Edits to a minibinder against the regulatory protein ArsR

The target is the regulatory protein ArsR from Acidithiobacillus ferrivorans, or possibly one domain of it. Its site is a mostly helical surface that mixes nonpolar, polar and basic side chains. The binder is a 94-residue minibinder that meets this surface with its second and third helices. All structures and changes in binding are computed predictions rather than measurements.

Target sequence: MNNIYGEPGNIPRVAKVIMAVSHPIRYKMICLIGAGDISLMSLTKAVNSSHSNTSQHLILLKNAGLVVIRRIDNRVYCHIADPRILYILSTINNMFAKK

Starting binder sequence: MLEQLRAVLAGQRALRKEAAELAREHPKDKDVPALVASITIAIKAMKAVIRYVENGGADGNEEAKEEVEDIIKFARQYNKFTRQDIEELKARNQ

Folding the sequences together gives this model.
């Protein structure tokens, strides 16, 4: 029972990440956040979606361990929890750059 | 643990069926097929977790049991928000 992405014990954690990143809007959100720090308001404008829908997508990314959400007063900010996800997505893009 | 995993998978399959029906009713809305594709990937991921547990992957490992319990909670929330995605698409295409 070989798992080319790691030990078999990582399957639930990897499955959660796969569920989180596979949605077009959530993938775009990760790219927009990038190595920076962005407010939920700015993210909502950039993905051209409702505030409620964008917030729900951000919650799924947080619960998958991909972003950190911070509340400062009444403002919501986020950044990538582990920048290695940006490297993984860049590698995937490079694999499919010729299509 | 398996019973709960299978329940959330069944929920995901029901969501995909609803999204696929919506796609057939509104073929010009390309966001609906994208949602169907997203749910399809989630179903495959959940099937992988089910096989992992069926093969004894979490047996005797408290950390692994916690990870499986965590994905069950995550998948329930995923299903809840995905239903809201479907309702938003329905309203847009009424």
């Amino acid at each position: 029972m070989n798992n080319i992405y790691g030990e078999p014990g990582n399957i639930p954690r990897v499955a959660k990440v796969i569920m989180a990143v596979s949605h077009p809007i959530r993938y775009k959100m990760i790219c927009l956040i990038g190595a920076g720090d962005i407010s939920l308001m700015s993210l909502t404008k950039a993905v051209n979606s409702s505030h409620s829908n964008t917030s729900q997508h951000l919650i799924l990314l947080k619960n998958a361990g991909l972003v950190v959400i911070r509340r400062i007063d009444n403002r919501v900010y986020c950044h990538i929890a582990d920048p290695r996800i940006l490297y993984i997505l860049s590698t995937i893009n490079n694999m499919f750059a010729k299509k | 643990m398996l019973e709960q995993l299978r329940a959330v998978l069944a929920g995901q399959r029901a969501l995909r069926k609803e999204a696929a029906e919506l796609a057939r009713e509104h073929p010009k809305d390309k966001d609906v097929p994208a949602l169907v594709a997203s749910i399809t990937i989630a179903i495959k991921a959940m099937k992988a977790v089910i096989r992992y547990v069926e093969n004894g992957g979490a047996d005797g490992n408290e950390e692994a049991k916690e990870e499986v319990e965590d994905i069950i909670k995550f998948a329930r929330q995923y299903n809840k928000f995905t239903r809201q995605d479907i309702e938003e698409l329905k309203a847009r295409n009424q």

At the start, the binder's helix 2 runs along the target's P8, I11, P12, A15, M19, S22 and H23. Helix 3 forms salt bridges with the target's R13 and K16 and extends across M19 and L60 to Q56. Each mutant carries one edit and is compared with the working design, the best binder up to that point.

The first edit, A75->D, replaces a helix 3 alanine that only grazes the target's M19. Engineered into the working design, it is predicted to loosen binding. The aspartate presses against M19, which probably costs it water without offering a partner for its charge.

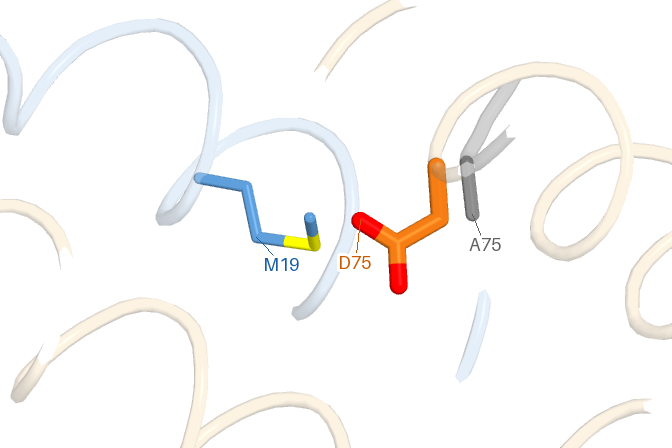
The A75->D edit beside M19, with the old side chain in gray, the new one in orange and target residues in blue. These views use one predicted model apiece and draw its polar contacts as dashes; only those that persist from model to model count as bonds in the text.

F74->N removes a helix 3 ring that rests against the target's K16, M19, L60, N63 and A64. When this edit is modeled, the complex is greatly destabilized. The mutant has no reliably predicted binding position, so its contacts cannot be described. A small polar amide is presumably a poor substitute for a ring covering so much nonpolar surface.

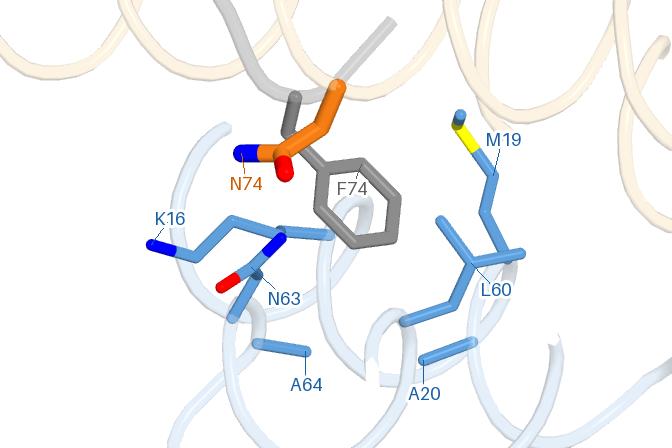
The F74->N edit among the target's K16, M19, A20, L60, N63 and A64.

S38->E changes a helix 2 serine that touches the target's H23. The binder with this edit is predicted to underperform the working design. The glutamate contacts S22 and H23 and forms a salt bridge with R26. That pairing may not repay the cost of confining a larger, charged side chain here.

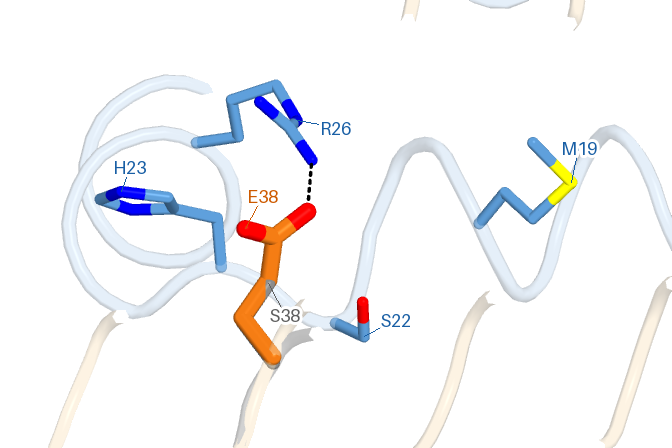
The S38->E edit with the target's M19, S22, H23 and R26.

F74->Q puts glutamine in place of the ring that spans the target's K16, M19, L60, N63 and A64. The edit sharply loosens predicted binding, and again the binder cannot be placed with confidence. Both the shorter and the longer amide fail, which suggests that this position needs nonpolar bulk.

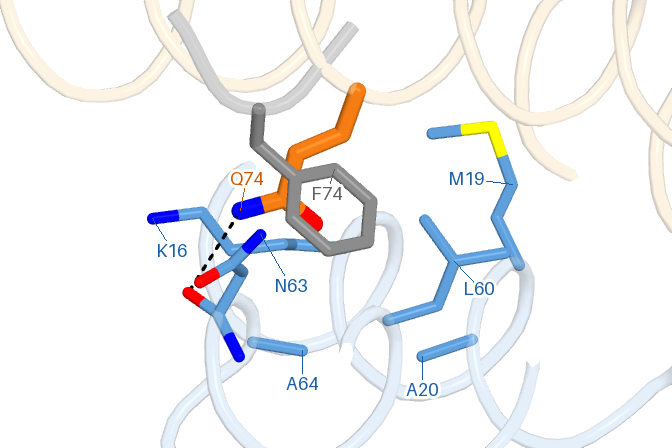
The F74->Q edit among the target's K16, M19, A20, L60, N63 and A64.

E67->D shortens a helix 3 acid that forms a salt bridge with the target's R13. In the model, the complex is stabilized. The aspartate keeps the bridge and also lies against P12 and R13. Elsewhere, the binder's E63 gains a bridge to R13 and its D85 a hydrogen bond to H57. The shorter side chain may let the helix settle closer, and the edit joins the working design.

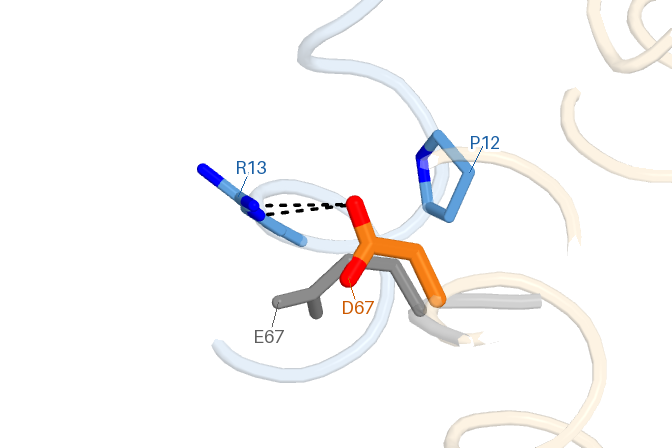
The E67->D edit beside the target's P12 and R13.

Y78->D exchanges a helix 3 tyrosine, in contact with the target's M19 and L60, for a small acid. This mutant is predicted to outbind the working design. D78 forms a salt bridge with R26, and the binder's A45, M46 and I71 close in on M19, although S38 loses H23 and F74 loses N63 and A64. The likely benefit is a well-placed charge pair, with neighbors taking over the ring's cover of M19. The edit is carried forward alongside E67->D.

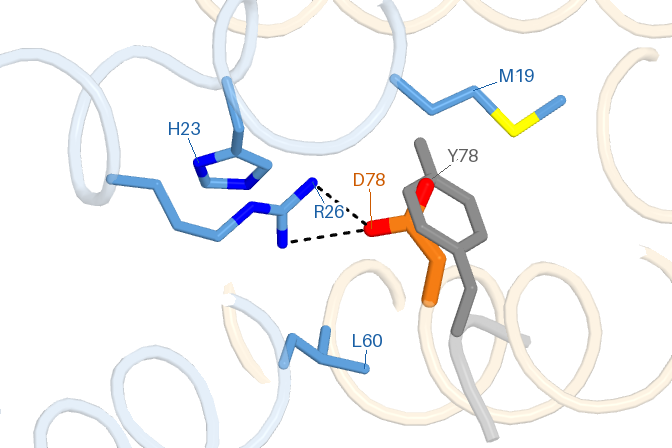
The Y78->D edit with the target's M19, H23, R26 and L60.

D70->Y replaces the helix 3 aspartate that pairs with the target's K16. Introduced into the working design, it is expected to loosen binding greatly. The tyrosine leans on K16 and N63, but the salt bridge is gone. Added surface contact apparently cannot replace a negative charge beside this lysine.

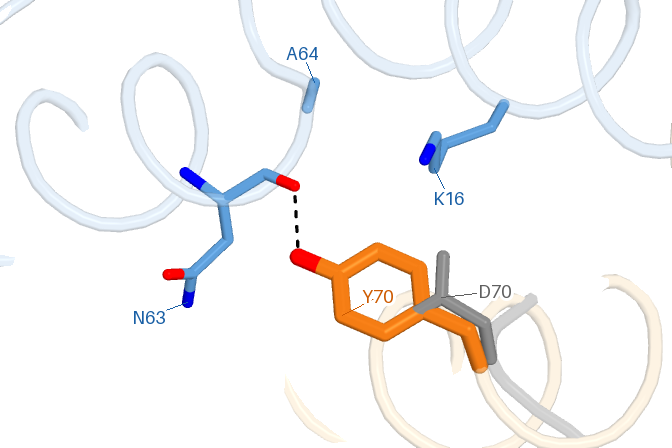
The D70->Y edit near the target's K16, N63 and A64.

F81->M alters a helix 3 ring that now lies against the target's Q56 and L60. When the edit is modeled, the stability of the complex is essentially unaffected. Methionine keeps these contacts and reaches N53 and H57, and the binder's A75 meets M19, while its Q84 loses a hydrogen bond to Q56. The gains and the loss may cancel, and an aromatic ring seems dispensable here. The edit is not adopted.

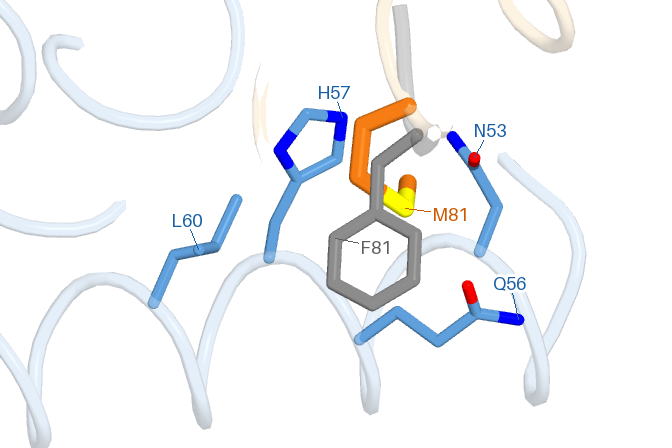
The F81->M edit with the target's N53, Q56, H57 and L60.

D85->L removes a helix 3 aspartate that hydrogen bonds to the target's H23, N53 and H57. The binder with this edit falls far below the working design in predicted binding. Leucine touches only P24, and helix 2 shifts its contacts: L35 moves from H23 to P24, S38 meets P24 and the backbone of S22, A34 loses P24 and A45 loses M19. The lost hydrogen bonds, which leucine cannot make, probably held this end of the interface in register.

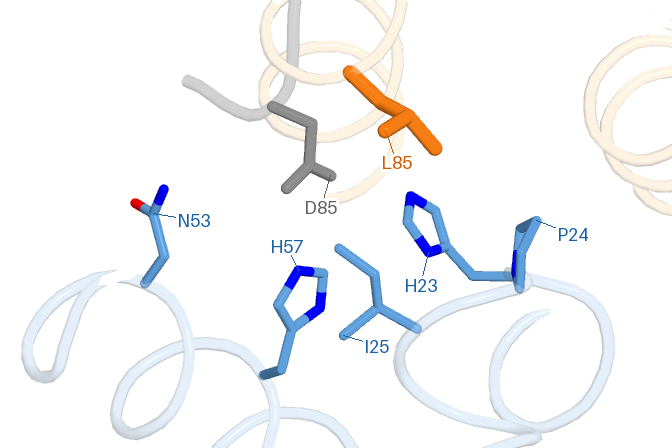
The D85->L edit with the target's H23, P24, I25, N53 and H57.

A75->I places a branched nonpolar residue where alanine just brushes the target's M19. The edit is predicted to loosen binding. Isoleucine makes fuller contact with M19, but the binder's I71 loses A15 and its Q84 loses the hydrogen bond to Q56. Since aspartate is also unfavorable here, limited room is a likelier explanation than charge alone.

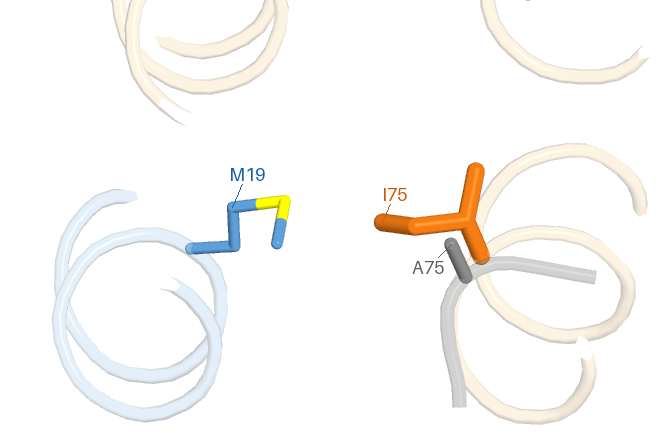
The A75->I edit beside the target's M19.

D78->E adds a methylene to the acid that bridges to the target's R26. The modeled complex is strongly destabilized. Glutamate retains the bridge and also lies against R26, while the binder's M46 loses M19. These small changes hardly account for so large an effect. One possibility is that the longer side chain, like the original tyrosine, prevents the close fit that aspartate allows.

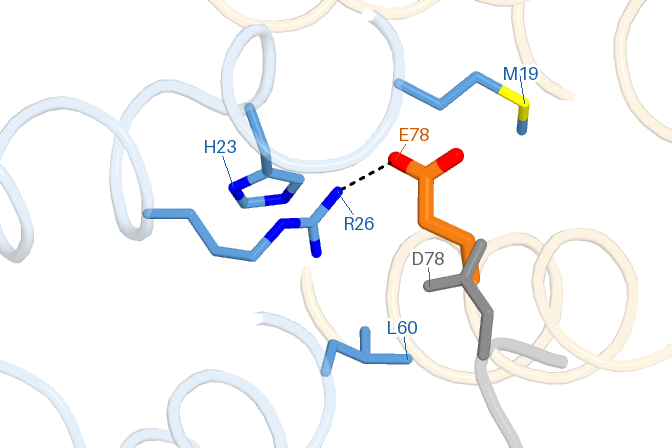
The D78->E edit with the target's M19, H23, R26 and L60.

A45->T enlarges a helix 2 alanine that sits against the target's A15 and M19. The mutant roughly matches the working design in predicted binding. Threonine keeps the same partners, while the binder's I71 loses M19. There seems to be room for a small branched residue but no advantage in it, so alanine stays.

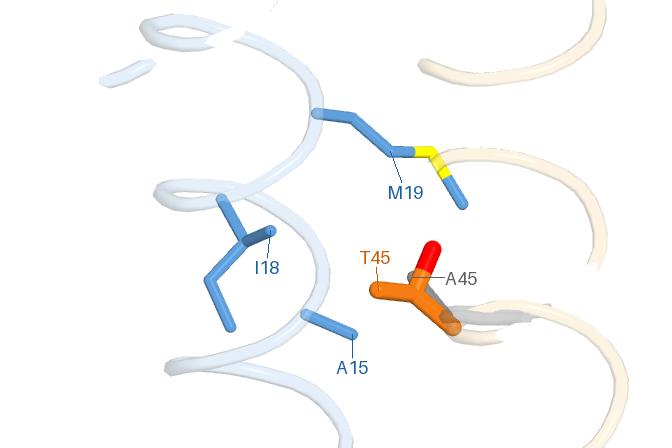
The A45->T edit with the target's A15, I18 and M19.

A75->F puts an aromatic ring in place of the alanine that skims the target's M19. Engineered into the working design, it greatly loosens predicted binding. The ring contacts M19, as does the binder's D78, and F74 regains N63 and A64. However, A45 and M46 lose M19, and V68 loses P12. Every larger residue tried at 75 is unfavorable, and the largest most of all, consistent with crowding that displaces neighbors from the methionine.

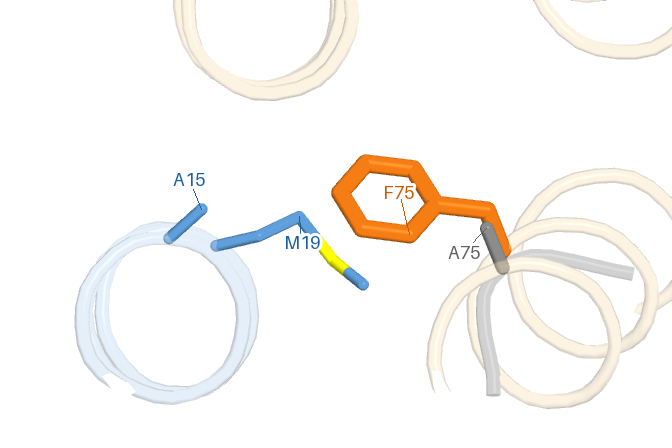
The A75->F edit beside the target's A15 and M19.

D31->E lengthens a helix 2 acid that has no lasting contact with the target. When it is modeled, the complex is about as stable as before. Glutamate likewise finds no steady partner, as expected for a conservative change outside the interface, and the edit is not kept.

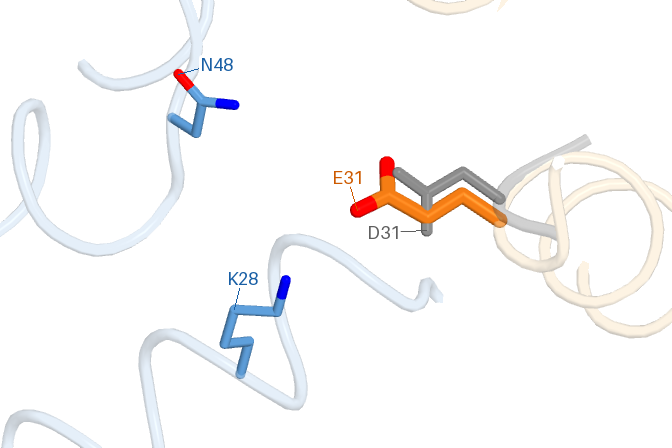
The D31->E edit with the target's K28 and N48.

Y52->Q replaces a helix 2 tyrosine that covers the target's P8, G9, I11 and P12. The binder with this edit is predicted to match the working design. Glutamine hydrogen bonds to the backbone of P8 and stays against I11, and the binder's V49 picks up P12. These contacts plausibly compensate for the ring, and tyrosine is retained.

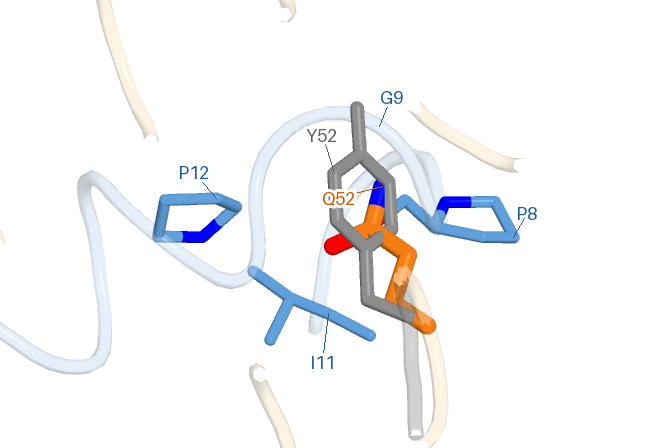
The Y52->Q edit with the target's P8, G9, I11 and P12.

Y52->R substitutes a long, basic side chain for the same ring over the target's P8, G9, I11 and P12. The edit is predicted to preserve binding. Arginine also hydrogen bonds to the P8 backbone and lies along P8 and I11, while the binder's M46 loses M19. This edge of the site appears to accept either ring packing or a backbone hydrogen bond, and the working design is unchanged.

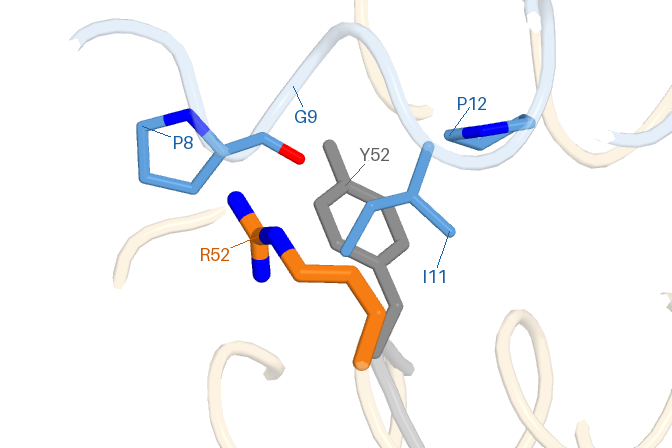
The Y52->R edit with the target's P8, G9, I11 and P12.

F81->V shrinks the ring that contacts the target's Q56 and L60. When this edit is modeled, the complex is stabilized. Valine keeps these partners and adds H57, and the binder's Q84 trades its hydrogen bond to Q56 for contact with N53. Methionine also reaches H57 without a benefit, so the gain probably reflects valine's compact shape more than that contact. The edit enters the working design.

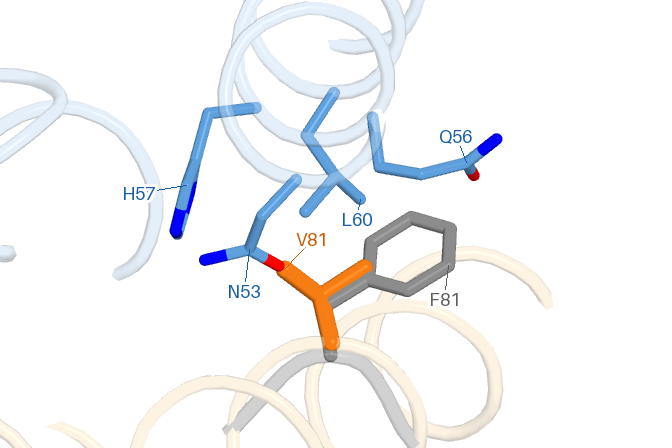
The F81->V edit with the target's N53, Q56, H57 and L60.

E88->Q neutralizes a helix 3 glutamate that touches the target's N53 and hydrogen bonds to S49 and S50, including the S50 backbone. The mutant is predicted to bind about as well as the working design. Glutamine holds only S49, and the binder's Q84 returns from N53 to its hydrogen bond with Q56. The lost bonds may be exposed to water and worth little, or offset by that return. Glutamate stays.

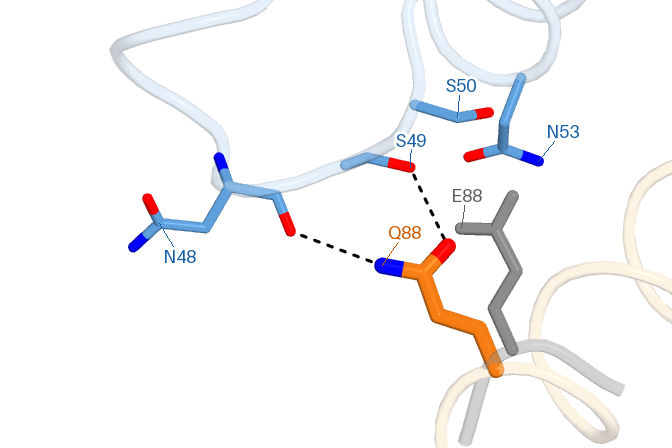
The E88->Q edit with the target's N48, S49, S50 and N53.

A48->S adds a hydroxyl to a helix 2 alanine that has only glancing contact with the target's M1 and I11. Built into the working design, it preserves predicted binding. Serine is similarly marginal, brushing I11 and A15, so the hydroxyl appears to add nothing and is not adopted.

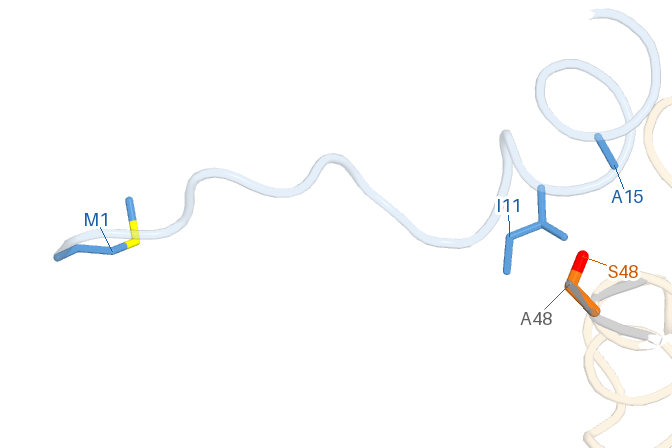
The A48->S edit with the target's M1, I11 and A15.

The best design overall combines E67->D, Y78->D and F81->V, each of which shortens a helix 3 side chain. It is predicted to bind far better than the starting binder, and its interface is modeled with confidence.

Final binder sequence: MLEQLRAVLAGQRALRKEAAELAREHPKDKDVPALVASITIAIKAMKAVIRYVENGGADGNEEAKEDVEDIIKFARQDNKVTRQDIEELKARNQ

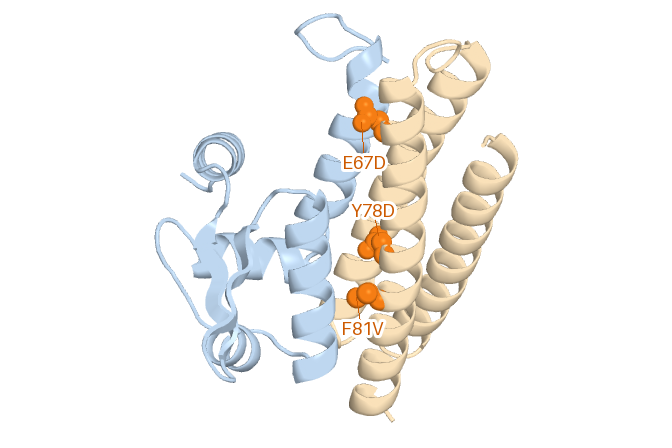
The final complex, with the target in pale blue, the binder in pale orange and the side chains that differ from the start as orange spheres.

The predictions favor a close nonpolar fit around the target's M19, supplied by the binder's A42, A45, M46, I71, F74 and A75. Position 74 does best with its ring, which also covers K16, A20 and L60, and position 75 with alanine. A compact valine is preferred at 81, against Q56, H57 and L60. Around this core, the predictions favor short acids: D67 for the target's R13, D70 for K16, D78 for R26, and D85 for hydrogen bonds to H23, N53 and H57. Binder positions 31, 45, 48, 52 and 88 tolerate the substitutions tried.

The changes to avoid, on these predictions, are polar amides at 74, added bulk at 75, uncharged bulky residues at 70 or 85, and glutamate at 38, 67 or 78. Each of those glutamates forms a salt bridge and still trails a shorter residue, which suggests that this target rewards a complementary charge when the side chain carrying it also fits.